The target is a helix-turn-helix protein from Paracoccaceae, possibly a single domain of a longer chain, and the binder is a nanobody.

Target sequence: MIEYLDLTDATFEELCAHFGYTPKGRPVSTKEAASMADVHPMTFEAYRARGEGPRFFQPPGTRRIWYAEVDVLRWLASGSKLNTSEAAA

Starting nanobody: QVQLQESGGGLVQAGGSLRLSCAASGNTDSILEMGWYRQAPGKEREFVASIFWGGEADYADSVKGRFTISRDNAKNTVYLQMNSLKPEDTAVYYCAVWPSSGYGYGTNLGYWGQGTQVTVSS

Computed backbone of the complex, before any changes:
Amino acid sequence: MIEYLDLTDATFEELCAHFGYTPKGRPVSTKEAASMADVHPMTFEAYRARGEGPRFFQPPGTRRIWYAEVDVLRWLASGSKLNTSEAAA
Amino acid sequence: QVQLQESGGGLVQAGGSLRLSCAASGNTDSILEMGWYRQAPGKEREFVASIFWGGEADYADSVKGRFTISRDNAKNTVYLQMNSLKPEDTAVYYCAVWPSSGYGYGTNLGYWGQGTQVTVSS
């Protein structure tokens, strides 16, 4: 059966259901975010370098980059390179 | 809005130890990252150590093995145990925190303390 949600204003729970994502309950690393997007971590880092990826958290002077789970899912839903919501319909 | 209260700074001889504390109040949600930065006279502020809410810590190379960061999430307090202090560690030390509420609503806004002086004499 086709499950379709209007992703424009989807809640985090609705986004998880749409993408089949089980929440970790914590921010995710670049490697984890890349896995959510089904791309290699280097590809995901390139998105970030070009300002094309989800927003992220990095304390100044550190190398720590973290993403909120919801920000990754909303970025995927926006139809960047994956456009999974329309393809799943 | 988060208010930070640093303590534990002071004057110590080289080779000595100090423990810095920074308590956060006014917290609206979980604090994702807590850390310490320092600024010596005439230099830019530099990273010292930080600790994620899950316990993962990171350190500047210059302090690895000498400094230990820890946090008490129940008290929203971060600690910096500074051992084997050197004159080069002399600086104003600033506490910084990044709460989840700032992260979830756009730009990730950090909050900074007023600083505490650490002076290491030879």
């Amino acid at each position: 059966m086709i499950e379709y949600l209007d992703l424009t204003d989807a809640t985090f729970e609705e986004l998880c259901a749409h993408f089949g994502y089980t929440p970790k309950g914590r921010p995710v690393s670049t490697k984890e975010a890349a896995s959510m997007a089904d791309v290699h971590p280097m590809t995901f880092e390139a998105y970030r370098a070009r300002g094309e990826g989800p927003r992220f958290f990095q304390p100044p002077g550190t190398r720590r980059i973290w993403y909120a789970e919801v920000d990754v899912l909303r970025w995927l839903a926006s139809g960047s390179k994956l456009n999974t919501s329309e393809a799943a319909a | 809005q988060v208010q930070l209260q640093e303590s534990g700074g002071g004057l110590v001889q080289a080779g000595g130890s100090l423990r810095l504390s920074c308590a956060a109040s006014g917290n609206t949600d979980s604090i994702l990252e807590m850390g310490w930065y320092r600024q010596a006279p005439g230099k830019e502020r530099e990273f010292v150590a930080s600790i994620f809410w899950g316990g993962e810590a990171d350190y500047a190379d210059s302090v690895k093995g000498r400094f230990t960061i820890s946090r008490d999430n129940a008290k929203n307090t971060v600690y910096l145990q500074m051992n084997s202090l050197k004159p080069e560690d002399t600086a104003v030390y600033y506490c910084a925190v990044w709460p989840s509420s700032g992260y979830g609503y756009g730009t990730n806004l950090g909050y900074w303390g007023q600083g505490t002086q650490v002076t290491v004499s030879s």

The site is mostly loop, taking in the target's Gly25 to Pro27 and much of Arg55 to Ala68, with Val70, Asp71 and Arg74 on an adjoining helix. Numbering is sequential along each chain, without an antibody scheme, and mutations are always in the binder. All structures and binding outcomes here are computed, with no experiment behind them. The starting nanobody, our initial working design, has no reliably modelled pose.

Trial 1 puts leucine in place of Phe52 in CDR2, which has no assignable contacts yet. With this mutation, the prediction for binding is essentially no change. The pose stays undefined, and Phe52 is kept.

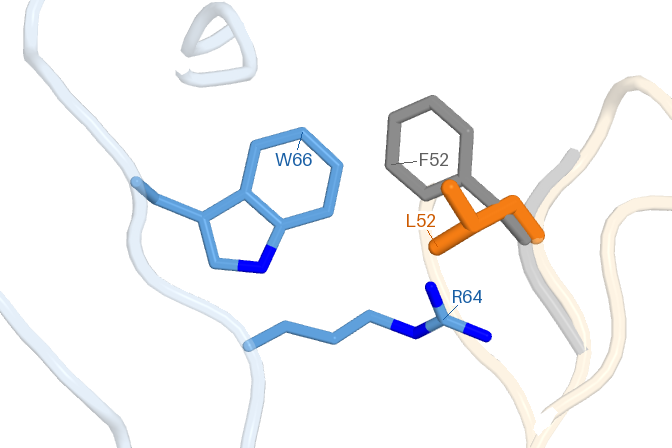
Leucine in place of Phe52 near the target's Arg64 and Trp66, superposed, with the old side chain gray, the new one orange and target residues blue. In every panel, a dashed line is a polar contact in that particular model; a bond that most other predictions lack is treated as absent in the text.

Trial 2 combines asparagine in place of Asp58 in CDR2 with valine in place of Tyr103 and phenylalanine in place of Tyr105 in CDR3, all without known partners. For this variant, predicted affinity declines. There is still no trustworthy pose to explain why.

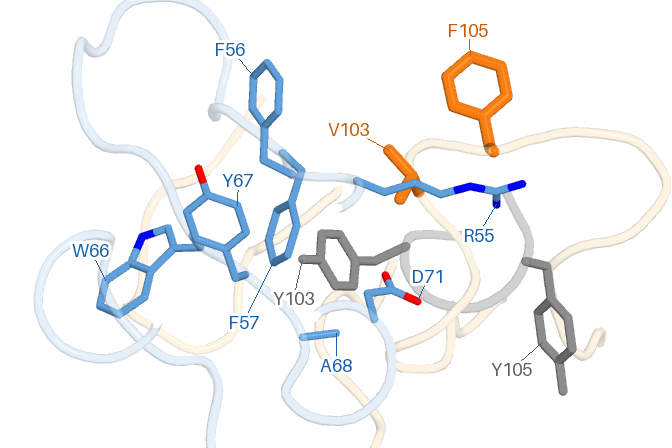
Valine at 103 and phenylalanine at 105, with target residues including Arg55, Phe57 and Trp66.

Trial 3 tries phenylalanine in place of Glu33 in CDR1, leucine in place of Phe52 and glycine in place of Asp58, again without contacts to go on. The combination is predicted to reduce affinity, and the pose remains unresolved. Leucine alone was neutral, so suspicion falls on the other two.

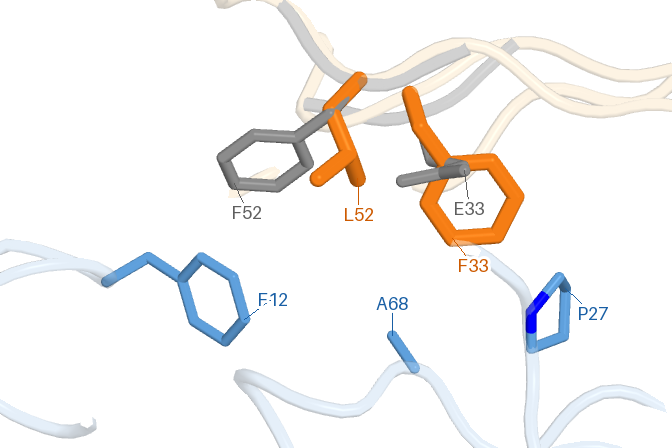
Phenylalanine at 33 and leucine at 52, superposed on the old binder, with the target's Phe12, Pro27 and Ala68.

Trial 4 introduces only glutamate in place of Asp58, whose surroundings are still undefined. The modelled complex is tighter, and this becomes the working design. A credible pose emerges, with Glu58 lying against the target's Thr62 and Arg63 and hydrogen bonding to the Arg63 backbone. The charge is unchanged, so the extra methylene probably matters by bringing the carboxylate within reach of that loop.

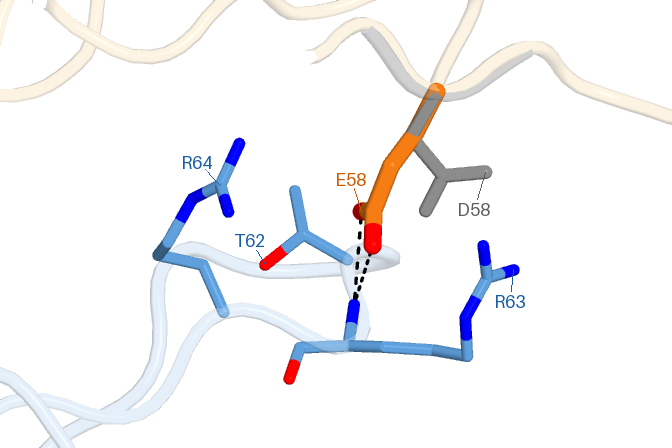
Glutamate in place of Asp58, superposed, beside the target's Thr62, Arg63 and Arg64.

Trial 5 brings isoleucine in place of Glu33, asparagine in place of Phe52 and valine in place of Pro99 in CDR3. Glu33 contacts the target's Pro59 and forms a salt bridge with Arg64, Phe52 rests on Arg64 and Trp66, and Pro99 has no stable partner. With these mutations, predicted binding is enhanced, and all three are carried forward.

The pose shifts. Ile33 meets the target's Phe57 and Trp66, Asn52 sits on Pro27, and Val99 remains uninvolved. The binder's Leu32 gains Phe57, while its Glu56 loses a backbone hydrogen bond to Arg64 and Glu58 stops packing against Arg63. Hydrophobic contact with the aromatic rings may outweigh the lost salt bridge, though no mutation is isolated.

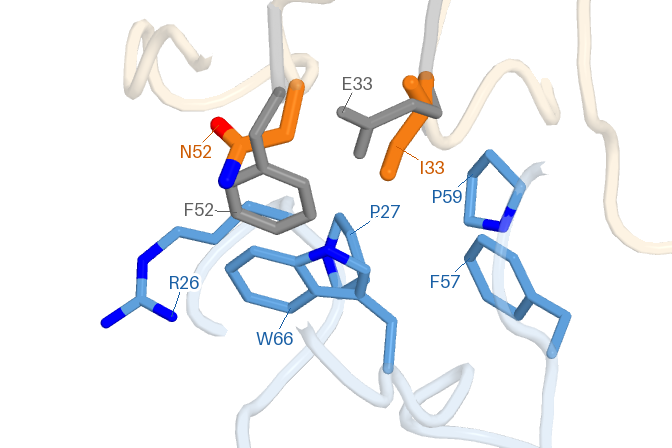
Isoleucine at 33 and asparagine at 52, superposed on the old binder, with the target's Pro27, Phe57 and Trp66.

Trial 6 has glycine in place of Asn52, valine in place of Tyr105 and alanine in place of Gly106. Asn52 rests on the target's Pro27, Tyr105 grazes Arg55, and the Gly106 backbone hydrogen bonds to that arginine. The set brings a large predicted loss, and the pose is no longer dependable. Removing the Pro27 contact or constraining CDR3 could each contribute.

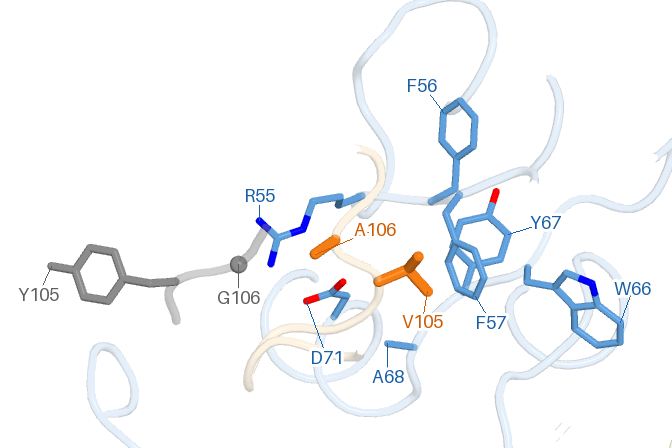
Valine at 105 and alanine at 106, overlaid on the working pose, with target residues including Arg55, Phe56 and Phe57.

Trial 7 places phenylalanine in place of both Trp53 in CDR2 and Thr107 in CDR3. Trp53 skims the target's Gly25 to Pro27, and Thr107 brushes Arg55. If these are introduced, the forecast is weaker binding. Phe107 settles against Arg55, but Phe53 keeps only a faint touch on Gly25, so the new packing may not repay what the smaller ring gives up.

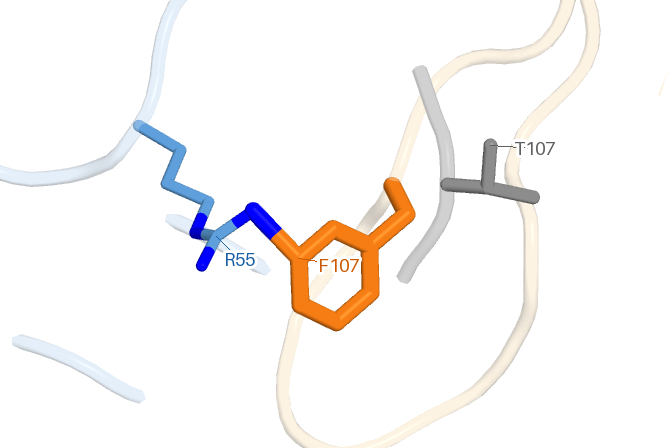
Phenylalanine in place of Thr107, with the target's Arg55.

Trial 8 tests serine in place of Gly106, whose backbone bonds to the target's Arg55. For this variant, computed affinity falls. Ser106 holds no lasting contact. Glycine can adopt backbone angles unfavorable to other residues, and the bond may depend on that freedom, which would also fit the alanine in trial 6.

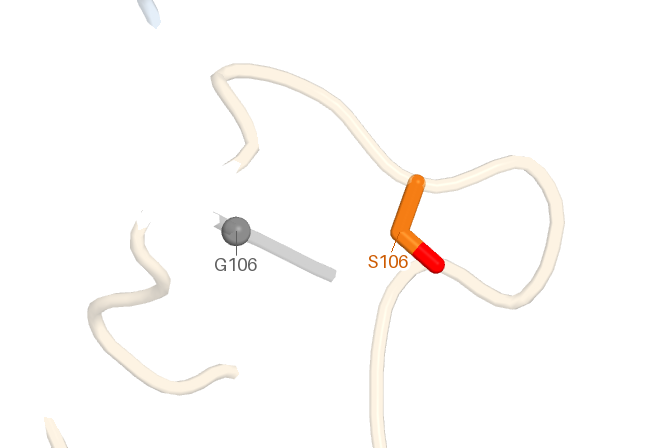
Serine in place of Gly106, superposed, with no target residue near enough to draw.

Trial 9 uses proline in place of Leu32 in CDR1, leucine in place of Tyr103 and valine in place of Gly104. Leu32 nestles among the target's Pro27, Phe57 and Ala68, while the other two only approach Arg74. The combination is predicted to reduce affinity sharply. Pro32 retains just Phe57, Leu103 grazes Arg55, and Val104 has no consistent partner. Underfilling the hydrophobic patch at position 32 is a plausible cause, but not a proven one.

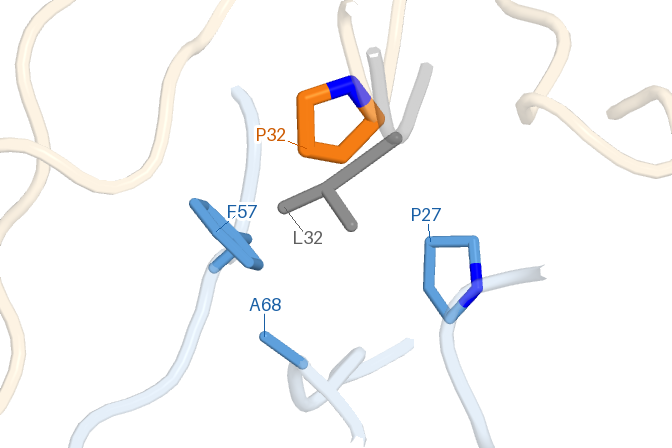
Proline in place of Leu32, with the target's Pro27, Phe57 and Ala68.

Trial 10 puts tryptophan in place of Glu58, which contacts the target's Thr62 and bonds to the Arg63 backbone. The complex is predicted to be far weaker than with the working design, and no reliable pose survives. An indole is much bulkier and cannot accept hydrogen bonds as a carboxylate does, which probably removes an anchor.

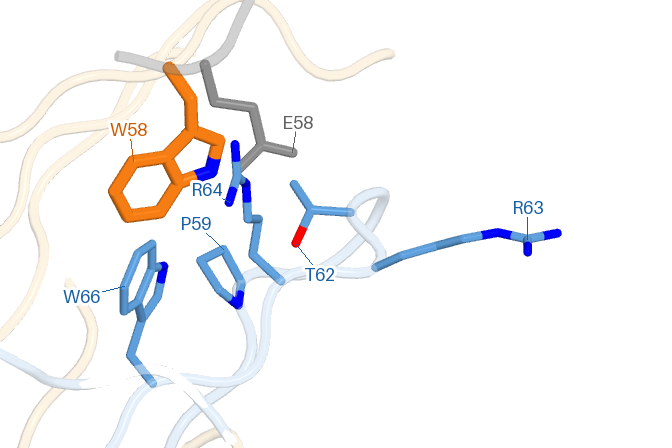
Tryptophan in place of Glu58, with target residues including Thr62, Arg63 and Arg64.

Trial 11 combines tyrosine in place of Gly54 in CDR2, serine in place of Gly102 and phenylalanine in place of Tyr103. Gly54 lies lightly against the target's Gly25 and Arg26, and the CDR3 pair just reach Arg74. In their presence, modelled binding appears diminished.

The binder repositions. Tyr54 packs and hydrogen bonds with the target's Arg26, Ser102 meets Phe57, and Phe103 lodges among Pro27, Phe56, Phe57 and Trp66 to Ala68. The binder's Gly104 gains a main-chain bond with Phe56, while Asn52 leaves Pro27. The interface looks richer, so the contacts do not explain the decline.

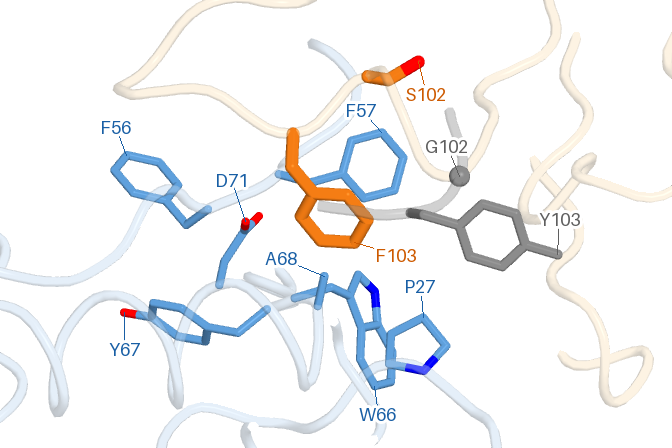
Phenylalanine at 103 and serine at 102, superposed on the old binder, with target residues including Phe56, Phe57 and Trp66.

Trial 12 introduces isoleucine in place of both Leu32 and Trp53, with threonine in place of Gly104. Leu32 occupies the target's Pro27, Phe57 and Ala68 patch, Trp53 skims Gly25 to Pro27, and Gly104 is marginally near Arg74. The consequence is a predicted gain, and this becomes the working design. Ile32 keeps the same partners, Ile53 packs properly on Arg26 and Pro27, Thr104 brushes Arg55, and the binder's Ser100 gains a hydrogen bond to Asp71. Closer seating of CDR2 or CDR3 could be responsible.

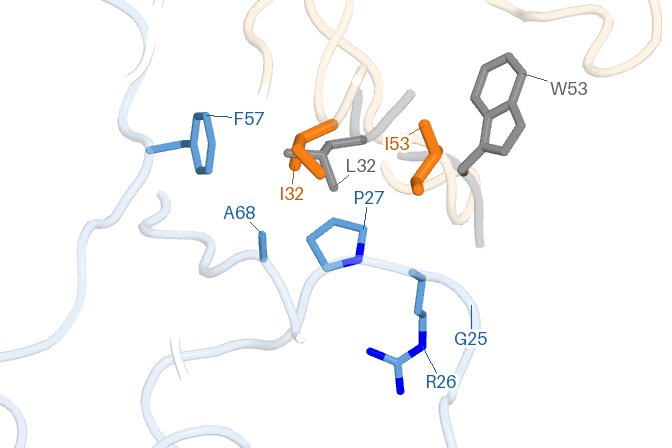
Isoleucine at 32 and 53, with target residues including Arg26, Pro27, Phe57 and Ala68.

Trial 13 has leucine in place of Glu58 and tryptophan in place of Tyr103. Glu58 now packs against the target's Thr62 and Arg64 and bonds to the backbone of Arg63 and Arg64, while Tyr103 grazes Arg55. If these are introduced, the prediction is severe impairment. Leu58 preserves the packing without the hydrogen bonds, and Trp103 only brushes Asp9. The binder's Ile33 and Trp98 lose Pro59, and its Phe47 loses Gly61. With trial 10, this suggests that the carboxylate holds the whole target loop against the binder.

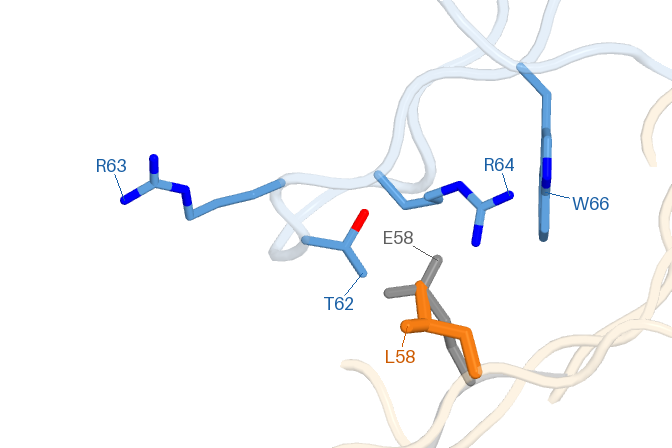
Leucine in place of Glu58, with the target's Thr62, Arg63, Arg64 and Trp66.

Trial 14 tries tyrosine in place of Ile33 and valine in place of Trp98 in CDR3. Both old residues touch the target's Phe57 and Pro59, with Ile33 also reaching Trp66 and Trp98 reaching Pro60. For this variant, predicted affinity drops steeply, and the pose becomes uncertain. Tyrosine may crowd the interface while valine leaves a gap, and either could suffice.

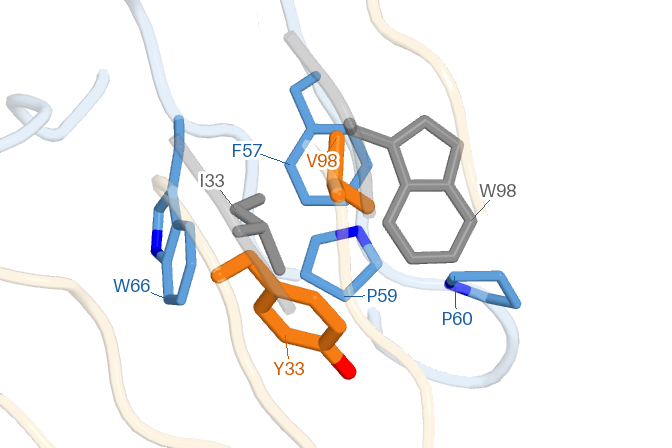
Tyrosine at 33 and valine at 98, with the target's Phe57, Pro59, Pro60 and Trp66.

Trial 15 puts phenylalanine in place of Ile32, on the target's Pro27, Phe57 and Ala68. The mutation is predicted to reduce affinity greatly. Phe32 touches the same residues, and the binder's Tyr105 even gains packing on Arg55, so the contacts offer no explanation. The ring may simply fit badly where leucine and isoleucine are comfortable.

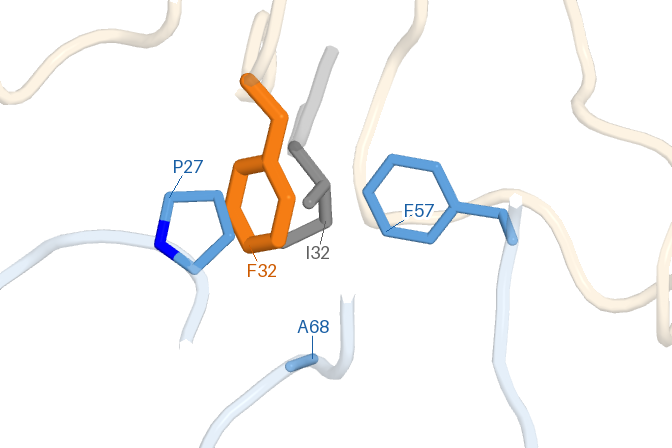
Phenylalanine in place of Ile32, with the target's Pro27, Phe57 and Ala68.

Trial 16 pairs tryptophan in place of Ile53 with aspartate in place of Glu56 in CDR2. Ile53 rests on the target's Arg26 and Pro27, while Glu56 forms a salt bridge with Arg64 and leans on Trp66. The modelled complex is tighter than with the working design, and both are adopted. The restored Trp53 packs on Pro27, Asp56 keeps both interactions, and the binder's Asn52 gains Trp66. The shorter acid may draw CDR2 closer, though its effect cannot be separated from the tryptophan's.

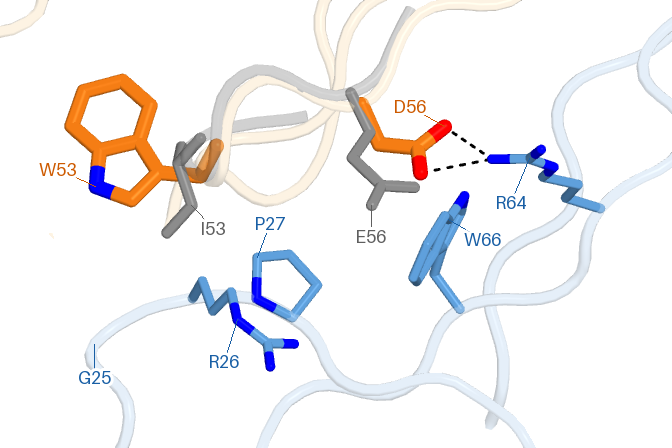
Tryptophan at 53 and aspartate at 56, with target residues including Pro27, Arg64 and Trp66.

Trial 17 combines tyrosine in place of Ile32, glutamate in place of Gly54 and tryptophan in place of Glu58. Ile32 sits on the target's Pro27, Phe57 and Ala68, Gly54 grazes Arg26 and Pro27, and Glu58 grips Thr62 to Arg64. In their presence, predicted binding is greatly diminished, with no credible pose. An aromatic at 32 and tryptophan at 58 were each damaging alone, so this says little about Glu54.

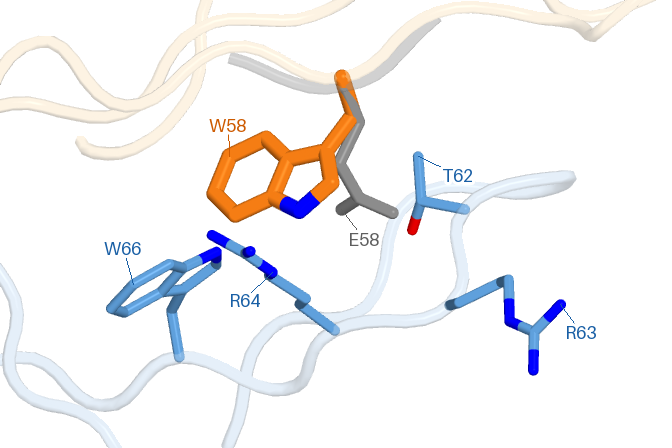
Tryptophan in place of Glu58, overlaid on the working pose, with the target's Thr62, Arg63, Arg64 and Trp66.

The best design overall is that of trial 16, which has a confidently modelled interface and far better predicted binding than the start. Its changes are Ile32, Ile33, Asn52, Asp56, Glu58, Val99 and Thr104.

Final nanobody: QVQLQESGGGLVQAGGSLRLSCAASGNTDSIIIMGWYRQAPGKEREFVASINWGGDAEYADSVKGRFTISRDNAKNTVYLQMNSLKPEDTAVYYCAVWVSSGYTYGTNLGYWGQGTQVTVSS

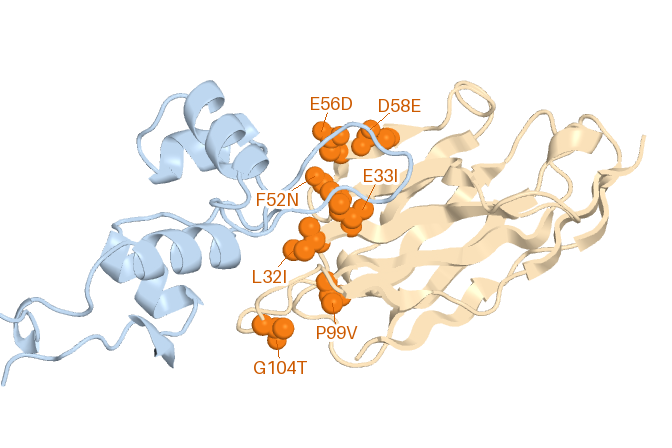
The final complex, with the target pale blue, the binder pale orange and side chains differing from the start as orange spheres.

The predictions favor acidic residues facing the target's Thr62 to Arg64 loop. The clearest case is the binder's Glu58, long enough to hydrogen bond to the backbone, supported by Asp56 pairing with Arg64. They also favor hydrophobic cover for the target's Pro27, Phe57, Pro59, Pro60, Trp66 and Ala68, supplied by medium aliphatic side chains at binder positions 32 and 33 and by Trp98, with Asn52 and Trp53 on Pro27. The framework's Tyr37 and Phe47 hold the target's Pro60 to Thr62, and CDR3 adds hydrogen bonds from Ser100 to Asp71, from Ser101 and the Thr104 backbone to Arg55, and from the Gly102 backbone to Arg74.

On the evidence of single mutations, the predictions argue against tryptophan or the shorter aspartate at binder position 58, phenylalanine at 32, and serine in place of Gly106. Aromatics at 33, proline at 32, leucine at 58 and a small residue at 98 also look unfavorable, though only in combinations. Added bulk and extra contacts do not by themselves improve predicted binding to this surface.